Mutations in a minibinder directed at adenylate kinase

A tryptophan projected from a helix at the chosen site on the target, adenylate kinase, amid nonpolar side chains bordered by polar and charged ones. The binder was a miniprotein of 68 residues. All structures and effects on binding described here were computed, and none was measured in a laboratory.

Target sequence: MTVILIGGTSHAGKSSLAARIAGKRGWTQQSTDMLARHPGRPWPEPRPEIAEFYSQLSPDTAHWLLLAHHENMRPMIGRIIGDALSRGRNLVLEGSALRPEYMADWASETVHCLFLHAEPDHIAERIYANSRYHEQAGSQRALIDAFITRSLIDNNAGLESARKHGIRIVSVTTDEAATELLAGLAP

Starting binder sequence: MKNKKKFTKEEVEEAYKKILKEFGIKKDSDYGKVLKFLIKKLGKNGHLSEDLQYIFNIFMKQLKKKLK

The predicted pose of the binder on its target:
């Protein structure tokens, strides 16, 4: 059996890469995004109290809170990985909570870890598109700008952590990249 | 149906100062700013919404780790 973990910051393209890999082998694909209550995204329509909260945070503080959120998710993710291994199930698990420093502890002969690093402009472009930025009021745009800044901080923090922990860094999500990654796995 | 206790402005400030001191948190830090917002909402409303309660819980969890 094989477990593939795909980390990377929000809007890096993890779901696309995960879908291509899982689809080529008929393996189960799962996202960590639904495992815990997320503190909030500023679009499409943030709850007013959450919008107020994030409007008062610097991007660095928002990033620190994201790290705290990910640490809270860590035990449940470990159980998902352990269950797949014990039941002999092939799994592609993706999510921003799959931080390289966590993946270093989970990596094994049967658990393969990837960190998807995206170009900063690419992340920003995807966030602008998904949020419909140019259709938003000025106060909403400010929240989206702060989310972009936090996401760029996280993208860089993940890259540095992947380098530090020897986690394989992937920069492309094409069908050819998925084929190459699967060809490189141990039998 | 239980009544939720609301706190005076003075009680909120005292609780805030006590937590800052206990955890060695600078008032102008990111930690201090997040705590101030959460404590003010808790004091004003007598409770935190589900979303803010979750944020408070993970925030306090991280502070406890920092003391170890």
């Amino acid at each position: 059996m094989t477990v593939i973990l795909i980390g990377g910051t929000s809007h890096a393209g993890k779901s696309s890469l995960a879908a291509r890999i899982a689809g080529k082998r008929g393996w189960t694909q799962q996202s960590t995004d639904m495992l815990a209550r997320h503190p909030g995204r500023p679009w499409p329509e943030p709850r007013p109290e959450i919008a107020e909260f994030y409007s008062q945070l610097s991007p660095d503080t928002a990033h620190w809170l994201l790290l705290a959120h990910h640490e809270n998710m860590r035990p449940m993710i470990g159980r998902i990985i352990g269950d797949a291994l014990s039941r002999g199930r092939n799994l592609v698990l993706e999510g921003s909570a799959l931080r390289p420093e966590y993946m270093a502890d989970w990596a094994s002969e049967t658990v393969h870890c990837l960190f998807l690093h995206a170009e900063p402009d690419h992340i920003a472009e995807r966030i602008y598109a998904n949020s419909r930025y140019h259709e938003q009021a000025g106060s909403q745009r400010a929240l989206i700008d702060a989310f972009i800044t936090r996401s760029l901080i996280d993208n860089n923090a993940g890259l540095e952590s992947a380098r530090k922990h020897g986690i394989r860094i992937v920069s492309v999500t094409t069908d050819e990249a998925a084929t190459e990654l699967l060809a490189g796995l141990a039998p | 149906m239980k009544n939720k206790k609301k706190f005076t402005k003075e009680e909120v400030e005292e609780a805030y100062k006590k937590i800052l001191k206990e955890f060695g948190i600078k008032k102008d830090s990111d930690y201090g700013k997040v705590l101030k917002f959460l404590i003010k909402k808790l004091g004003k409303n007598g409770h935190l919404s589900e979303d803010l309660q979750y944020i408070f819980n993970i925030f306090m969890k991280q502070l406890k780790k920092k003391l170890k």

In the starting model, the binder's second helix lay against target Phe53, Thr61 and Trp64, while its third ran from target Arg37 and Arg47 past Leu65 to Glu71 and Asn72. Each candidate was made by mutating the best design so far.

The first candidate carried Lys33Glu, at a second-helix position with no steady target contact. Per the model, it probably enhanced recognition greatly, and it was carried forward. Glu33 rested on target Thr61 and formed hydrogen bonds with Thr61 and Ser58, including the Ser58 backbone. A carboxylate suits the hydroxyl and amide donors near the start of a helix, which may explain the gain in this background.

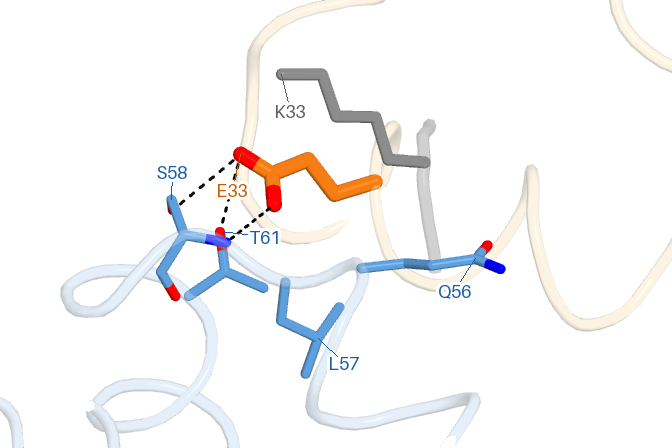
Lys33Glu beside target Gln56, Leu57, Ser58 and Thr61, with the old side chain gray, the new one orange and target residues blue. In every panel, a dashed line is a polar contact in that particular model; the text goes by what most predictions agree on, which may be fewer bonds.

Phe37Ala+Ile55Gln replaced a second-helix ring lying on target Glu52, Phe53 and Gln56, and a third-helix side chain touching target Phe53 and Leu65. There was reason to expect much weaker binding, and the pair was dropped. The binder could not be placed reliably, perhaps because both mutations withdrew nonpolar surface from around target Phe53.

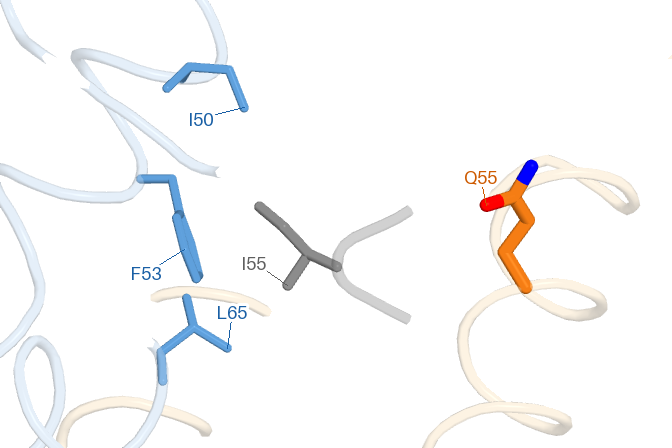
Ile55Gln overlaid on the earlier pose, with target Ile50, Phe53 and Leu65.

In the third helix, Leu52Asn+Gln62Tyr changed a leucine touching target Glu49 and a glutamine touching target Trp64 and Ala68. The prediction: a far worse binder, which was not kept. Asn52 only grazed Glu49, and Tyr62 lay on target Ala68 and Glu71. Lost contact with the tryptophan may have contributed, although the two mutations were not separated.

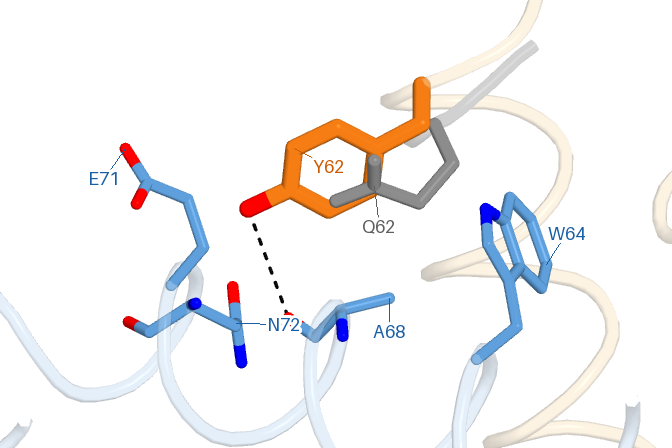
Gln62Tyr with target Trp64, Ala68, Glu71 and Asn72.

Leu52Asp+Ile58Leu altered the same leucine beside target Glu49, along with a third-helix isoleucine against target Leu65, Ala68, His69 and Asn72. Once these mutations were made, the binder was predicted to grip more tightly than the best design so far, and both were retained. Asp52 had no steady partner, while Leu58 kept the isoleucine's contacts except Leu65. Binder Tyr54 gained target His38, but binder Asp51 lost its salt bridge to target Arg37. These mixed changes did not readily explain the gain or assign it to either mutation.

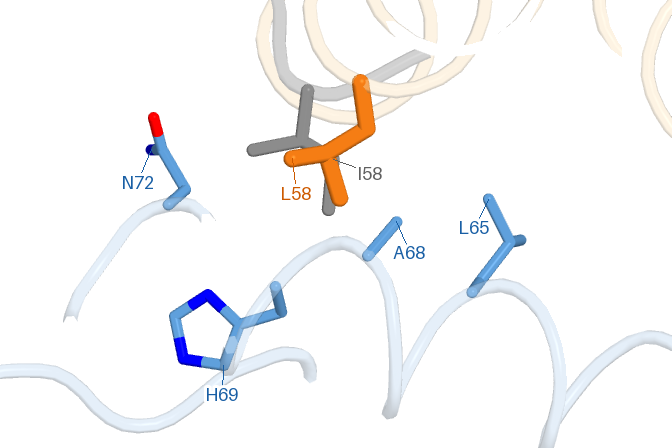
Ile58Leu with target Leu65, Ala68, His69 and Asn72.

Leu58Arg+Lys65Gln replaced the new leucine on target Ala68, His69 and Asn72, and the third-helix lysine that paired with target Glu71. According to the model, this probably impaired recognition severely, and the candidate was discarded. No dependable arrangement emerged. A charge placed against the small, nonpolar Ala68 and the loss of a salt bridge were both plausible causes.

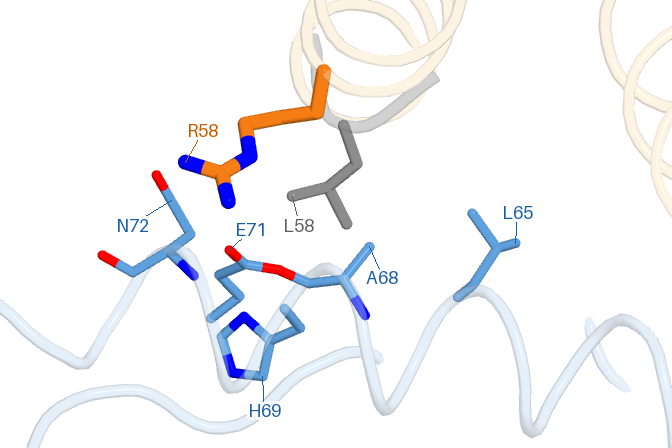
Leu58Arg overlaid on the earlier pose, with target Leu65, Ala68, His69, Glu71 and Asn72.

Ile55Val+Leu58Phe shortened the residue now touching target His38, Phe53 and Leu65, and enlarged the one over target Ala68, His69 and Asn72. Much weaker binding was to be expected, so neither mutation was kept. The model could not settle on a complex, which suggested that nonpolar character alone was insufficient and that shape mattered at one or both positions.

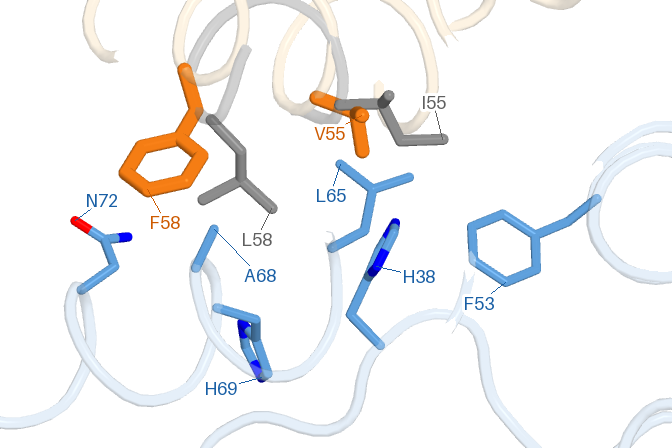
Ile55Val+Leu58Phe overlaid on the earlier pose, with target His38, Phe53, Leu65, Ala68, His69 and Asn72.

Gln62Arg lengthened the side chain lying on target Trp64 and Ala68. The computed result: essentially no change in binding, and glutamine stayed. Arg62 preserved both contacts, reached target Leu67 and formed a salt bridge with target Glu71. That bridge may have added little because binder Lys65 already paired with the same glutamate.

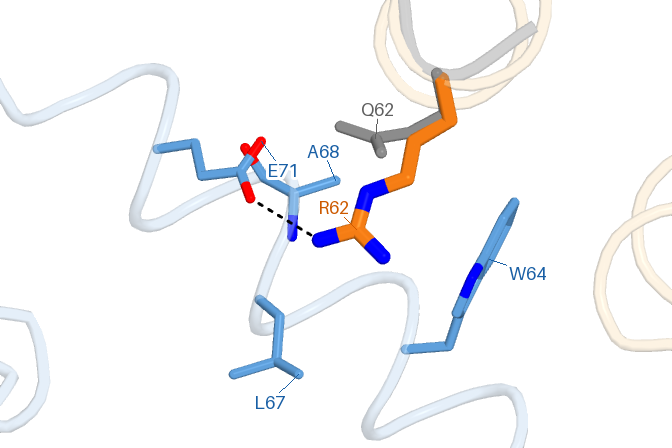
Gln62Arg with target Trp64, Leu67, Ala68 and Glu71.

Leu58Phe+Lys65Glu put a ring in place of the leucine on target Ala68, His69 and Asn72, and reversed the charge facing target Glu71. With both in place, the binder was predicted to hold far more loosely than the best design so far, and was set aside. Its position was uncertain. Crowding near Ala68 and repulsion between the glutamates could each have contributed.

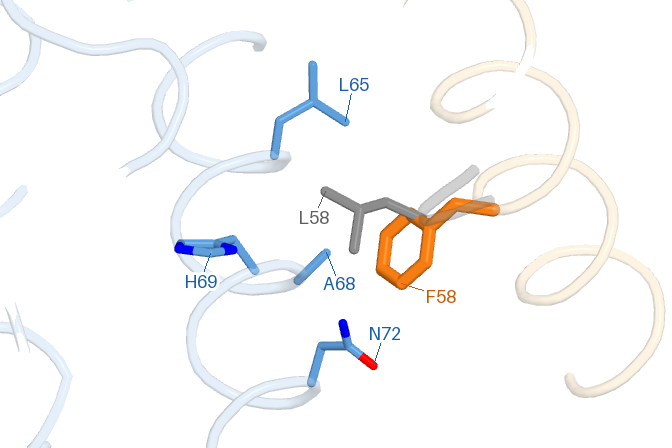
Leu58Phe overlaid on the earlier pose, with target Leu65, Ala68, His69 and Asn72.

Asp30Tyr+Tyr54Leu affected both helices. Binder Asp30 had touched target Trp64 and hydrogen-bonded to Thr61, while binder Tyr54 had lain on target His38 and His69 and hydrogen-bonded to His69 and Asn72. Per the model, the pair probably impaired recognition, and it was not adopted. Tyr30 met target Asp60, Thr61 and Trp64 without the hydrogen bond, and Leu54 touched only target Arg37. The missing polar bonds offered a likely explanation.

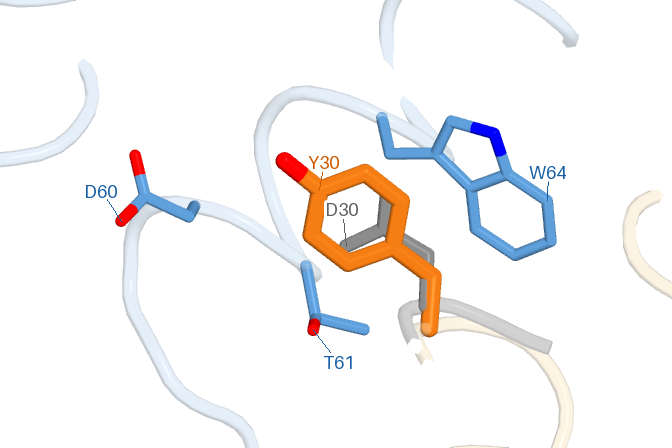
Asp30Tyr with target Asp60, Thr61 and Trp64.

Asp30Trp+Glu33Thr removed both second-helix carboxylates bonded to target Thr61, of which Glu33 also engaged target Ser58. There was reason to expect far weaker binding, and the candidate was dropped. No trustworthy placement was found. A bulky indole may have fitted poorly beside target Trp64 just as the shorter threonine offered less reach.

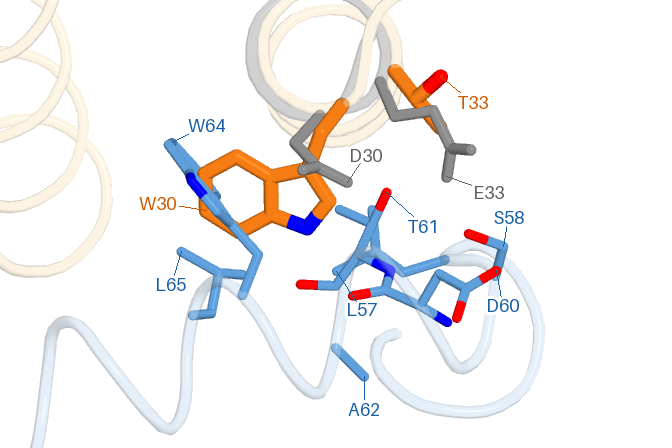
Asp30Trp+Glu33Thr overlaid on the earlier pose, with target Leu57, Ser58, Asp60, Thr61, Ala62, Trp64 and Leu65.

Tyr54Thr changed only the tyrosine engaging target His38, His69 and Asn72. The modelled outcome: a worse binder, so tyrosine remained. Thr54 merely brushed target Arg37. Binder Ile55 also lost target Leu65, and binder Leu58 lost target Asn72, as had happened in the Leu54 candidate. The long phenol side chain therefore seemed both to reach the histidines and to help seat the third helix.

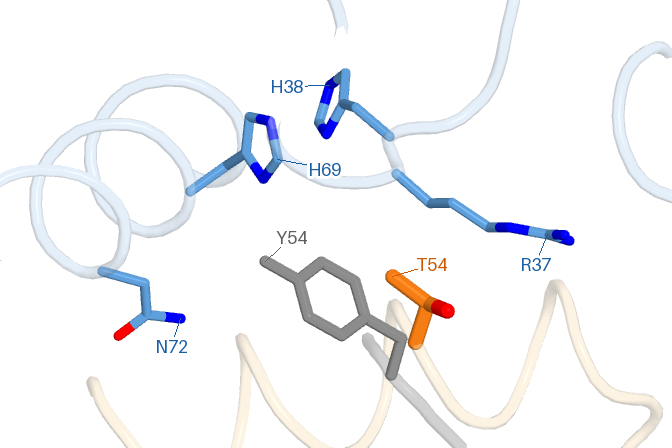
Tyr54Thr with target Arg37, His38, His69 and Asn72.

Asp30Gly+Glu33Arg deleted the side chain on target Thr61 and Trp64 and reversed the charge next to target Ser58 and Thr61. Once so altered, the binder was expected to grip much more loosely than the best design so far, and it was not retained. The complex was poorly defined. Lost hydrogen bonds, a helix loosened by glycine or the bulk of arginine might have been responsible.

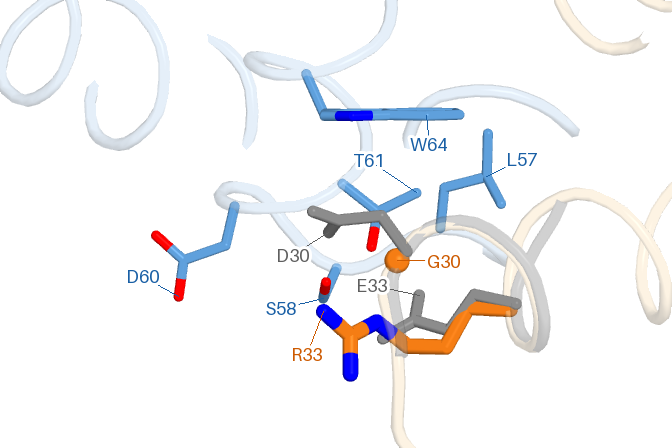
Asp30Gly+Glu33Arg overlaid on the earlier pose, with target Leu57, Ser58, Asp60, Thr61 and Trp64.

Glu33Asn+Gln62Phe exchanged the glutamate bonded to target Ser58 and Thr61 and the glutamine on target Trp64 and Ala68. The model indicated that recognition probably suffered greatly, and the pair was discarded. Asn33 held Thr61 but not Ser58, while Phe62 left Trp64 and lay on target Ala68 and Glu71. Tyr62 had done likewise, hinting that rings fitted poorly here, though neither was tested alone.

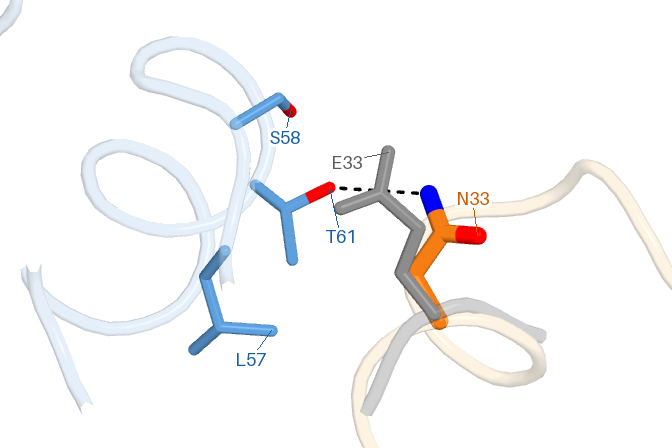
Glu33Asn with target Leu57, Ser58 and Thr61.

Asp30Ser+Leu58Phe replaced the aspartate on target Thr61 and Trp64 and the leucine on target Ala68, His69 and Asn72. Binding was expected to be much weaker, and neither mutation was carried forward. Ser30 preserved the aspartate's contacts, whereas Phe58 abandoned His69 and Asn72 for target Trp64 and Leu65. Binder Lys61 also lost its hydrogen bond to target Asn72. This pointed to the ring as the likelier cause, without excluding the lost charge.

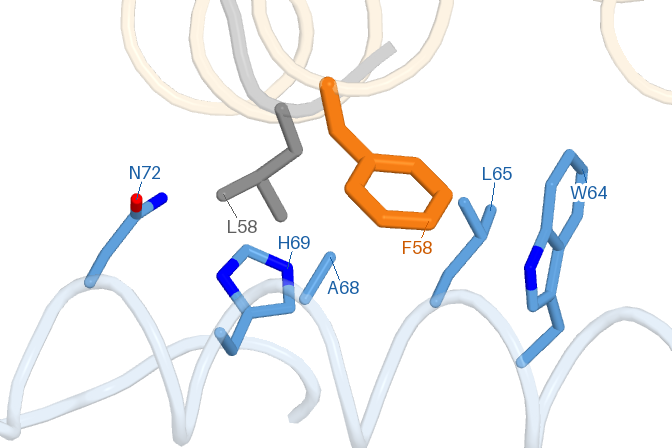
Leu58Phe with target Trp64, Leu65, Ala68, His69 and Asn72.

Val34Ile+Ile55His enlarged a second-helix valine on target Trp64 and Leu65 and replaced the isoleucine on target His38, Phe53 and Leu65. The prediction: a much poorer binder, which was set aside. Ile34 kept the valine's partners, but the binder shifted, with His55 now against target Asp60, Thr61 and Trp64 and hydrogen-bonded to Thr61. The polar imidazole was probably ill suited to the isoleucine's largely nonpolar seat.

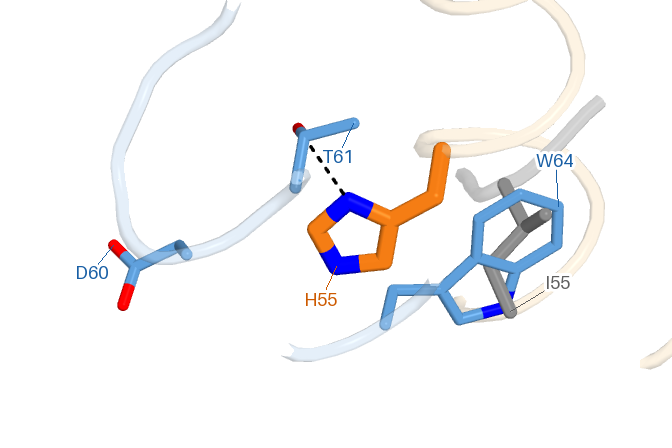
Ile55His with target Asp60, Thr61 and Trp64, the old binder overlaid on the new pose.

Ile55Tyr+Leu58Gln changed residues on adjacent helical turns, the first touching target His38, Phe53 and Leu65 and the second target Ala68, His69 and Asn72. With these mutations, the predicted grip was far looser than that of the best design so far, which stayed in place. Tyr55 touched target Pro39 and Phe53, and Gln58 only target Asn72. Neither covered Leu65 or Ala68, a plausible source of the loss.

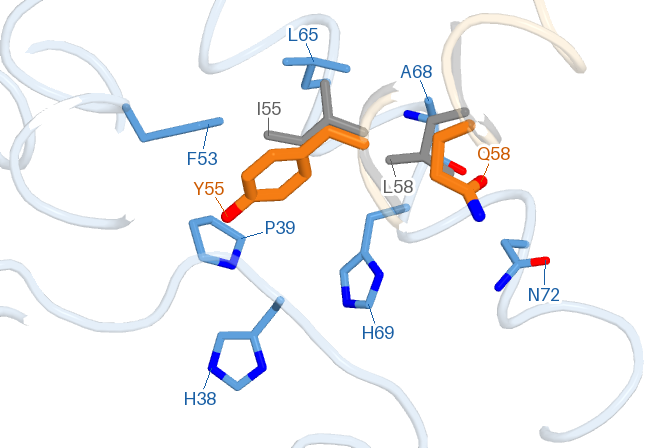
Ile55Tyr+Leu58Gln with target His38, Pro39, Phe53, Leu65, Ala68, His69 and Asn72.

Glu33Lys restored the original lysine in place of the glutamate bonded to target Ser58 and Thr61. Per the model, this probably left recognition intact, and glutamate was kept. Lys33 made only glancing contact with target Leu57, Ser58 and Thr61. The contacts did not explain why undoing a large gain cost so little. Possibly the intervening Leu52Asp+Ile58Leu had made these hydrogen bonds dispensable.

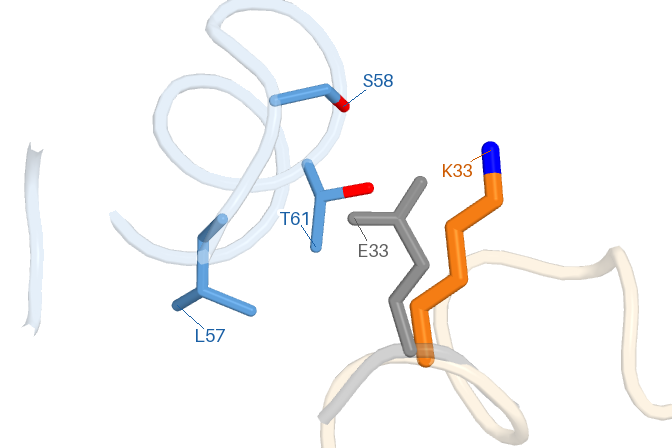
Glu33Lys with target Leu57, Ser58 and Thr61.

Lys61Gly removed a third-helix side chain that hydrogen-bonded to target Asn72. There was reason to expect neither stronger nor weaker binding, and lysine stayed. Gly61 had no lasting contact, and binder Leu58 also lost touch with Asn72. A bond from a flexible lysine, in competition with water, was presumably worth little.

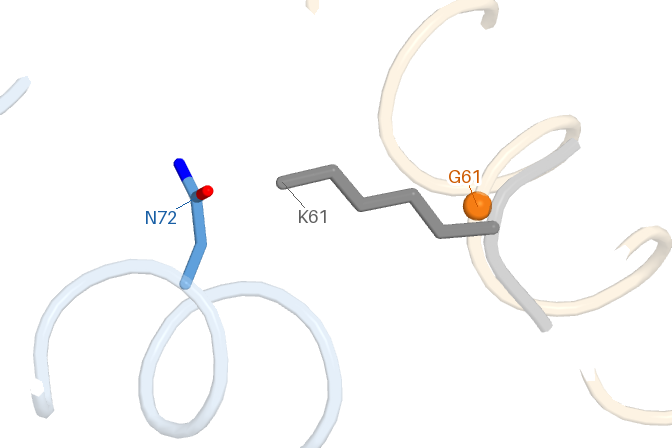
Lys61Gly with target Asn72.

The best design overall was Lys33Glu+Leu52Asp+Ile58Leu. It was predicted to bind far better than the starting design, and its interface was modelled with confidence.

Final binder sequence: MKNKKKFTKEEVEEAYKKILKEFGIKKDSDYGEVLKFLIKKLGKNGHLSEDDQYIFNLFMKQLKKKLK

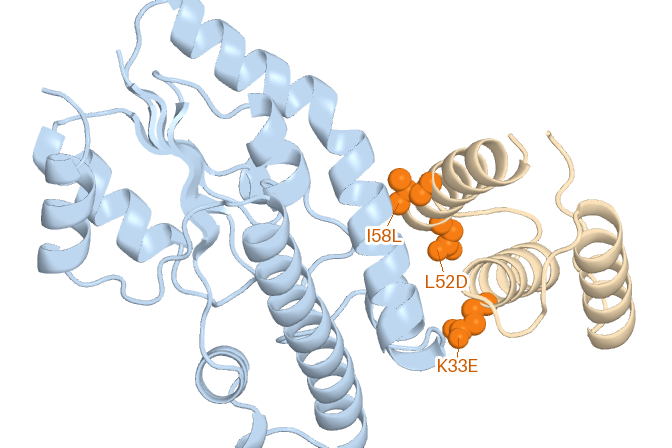
The final complex, with the target pale blue, the binder pale orange and the side chains that differ from the start as orange spheres.

Overall, the predictions favored a binder with medium-sized aliphatic residues at the center of the interface: Ile55 against target Phe53 and Leu65, and Leu58 over target Ala68 and His69. Beside them they favored Tyr54, reaching target His38, His69 and Asn72, a preference supported by a single mutation. Evidence from paired mutations was consistent with keeping Phe37 on target Phe53, Asp30 on target Thr61, Lys65 opposite target Glu71, and aspartate at binder position 52. Glutamate at binder position 33 helped initially but later appeared dispensable. Binder position 62 accepted glutamine or arginine along target Trp64, and position 61 tolerated losing its side chain. The predictions disfavored shortening Tyr54, as well as candidates with smaller, polar or aromatic residues at binder position 55, aromatic or polar residues at 58, or rings at 30 or 62, although these last groups were seen only alongside a second mutation.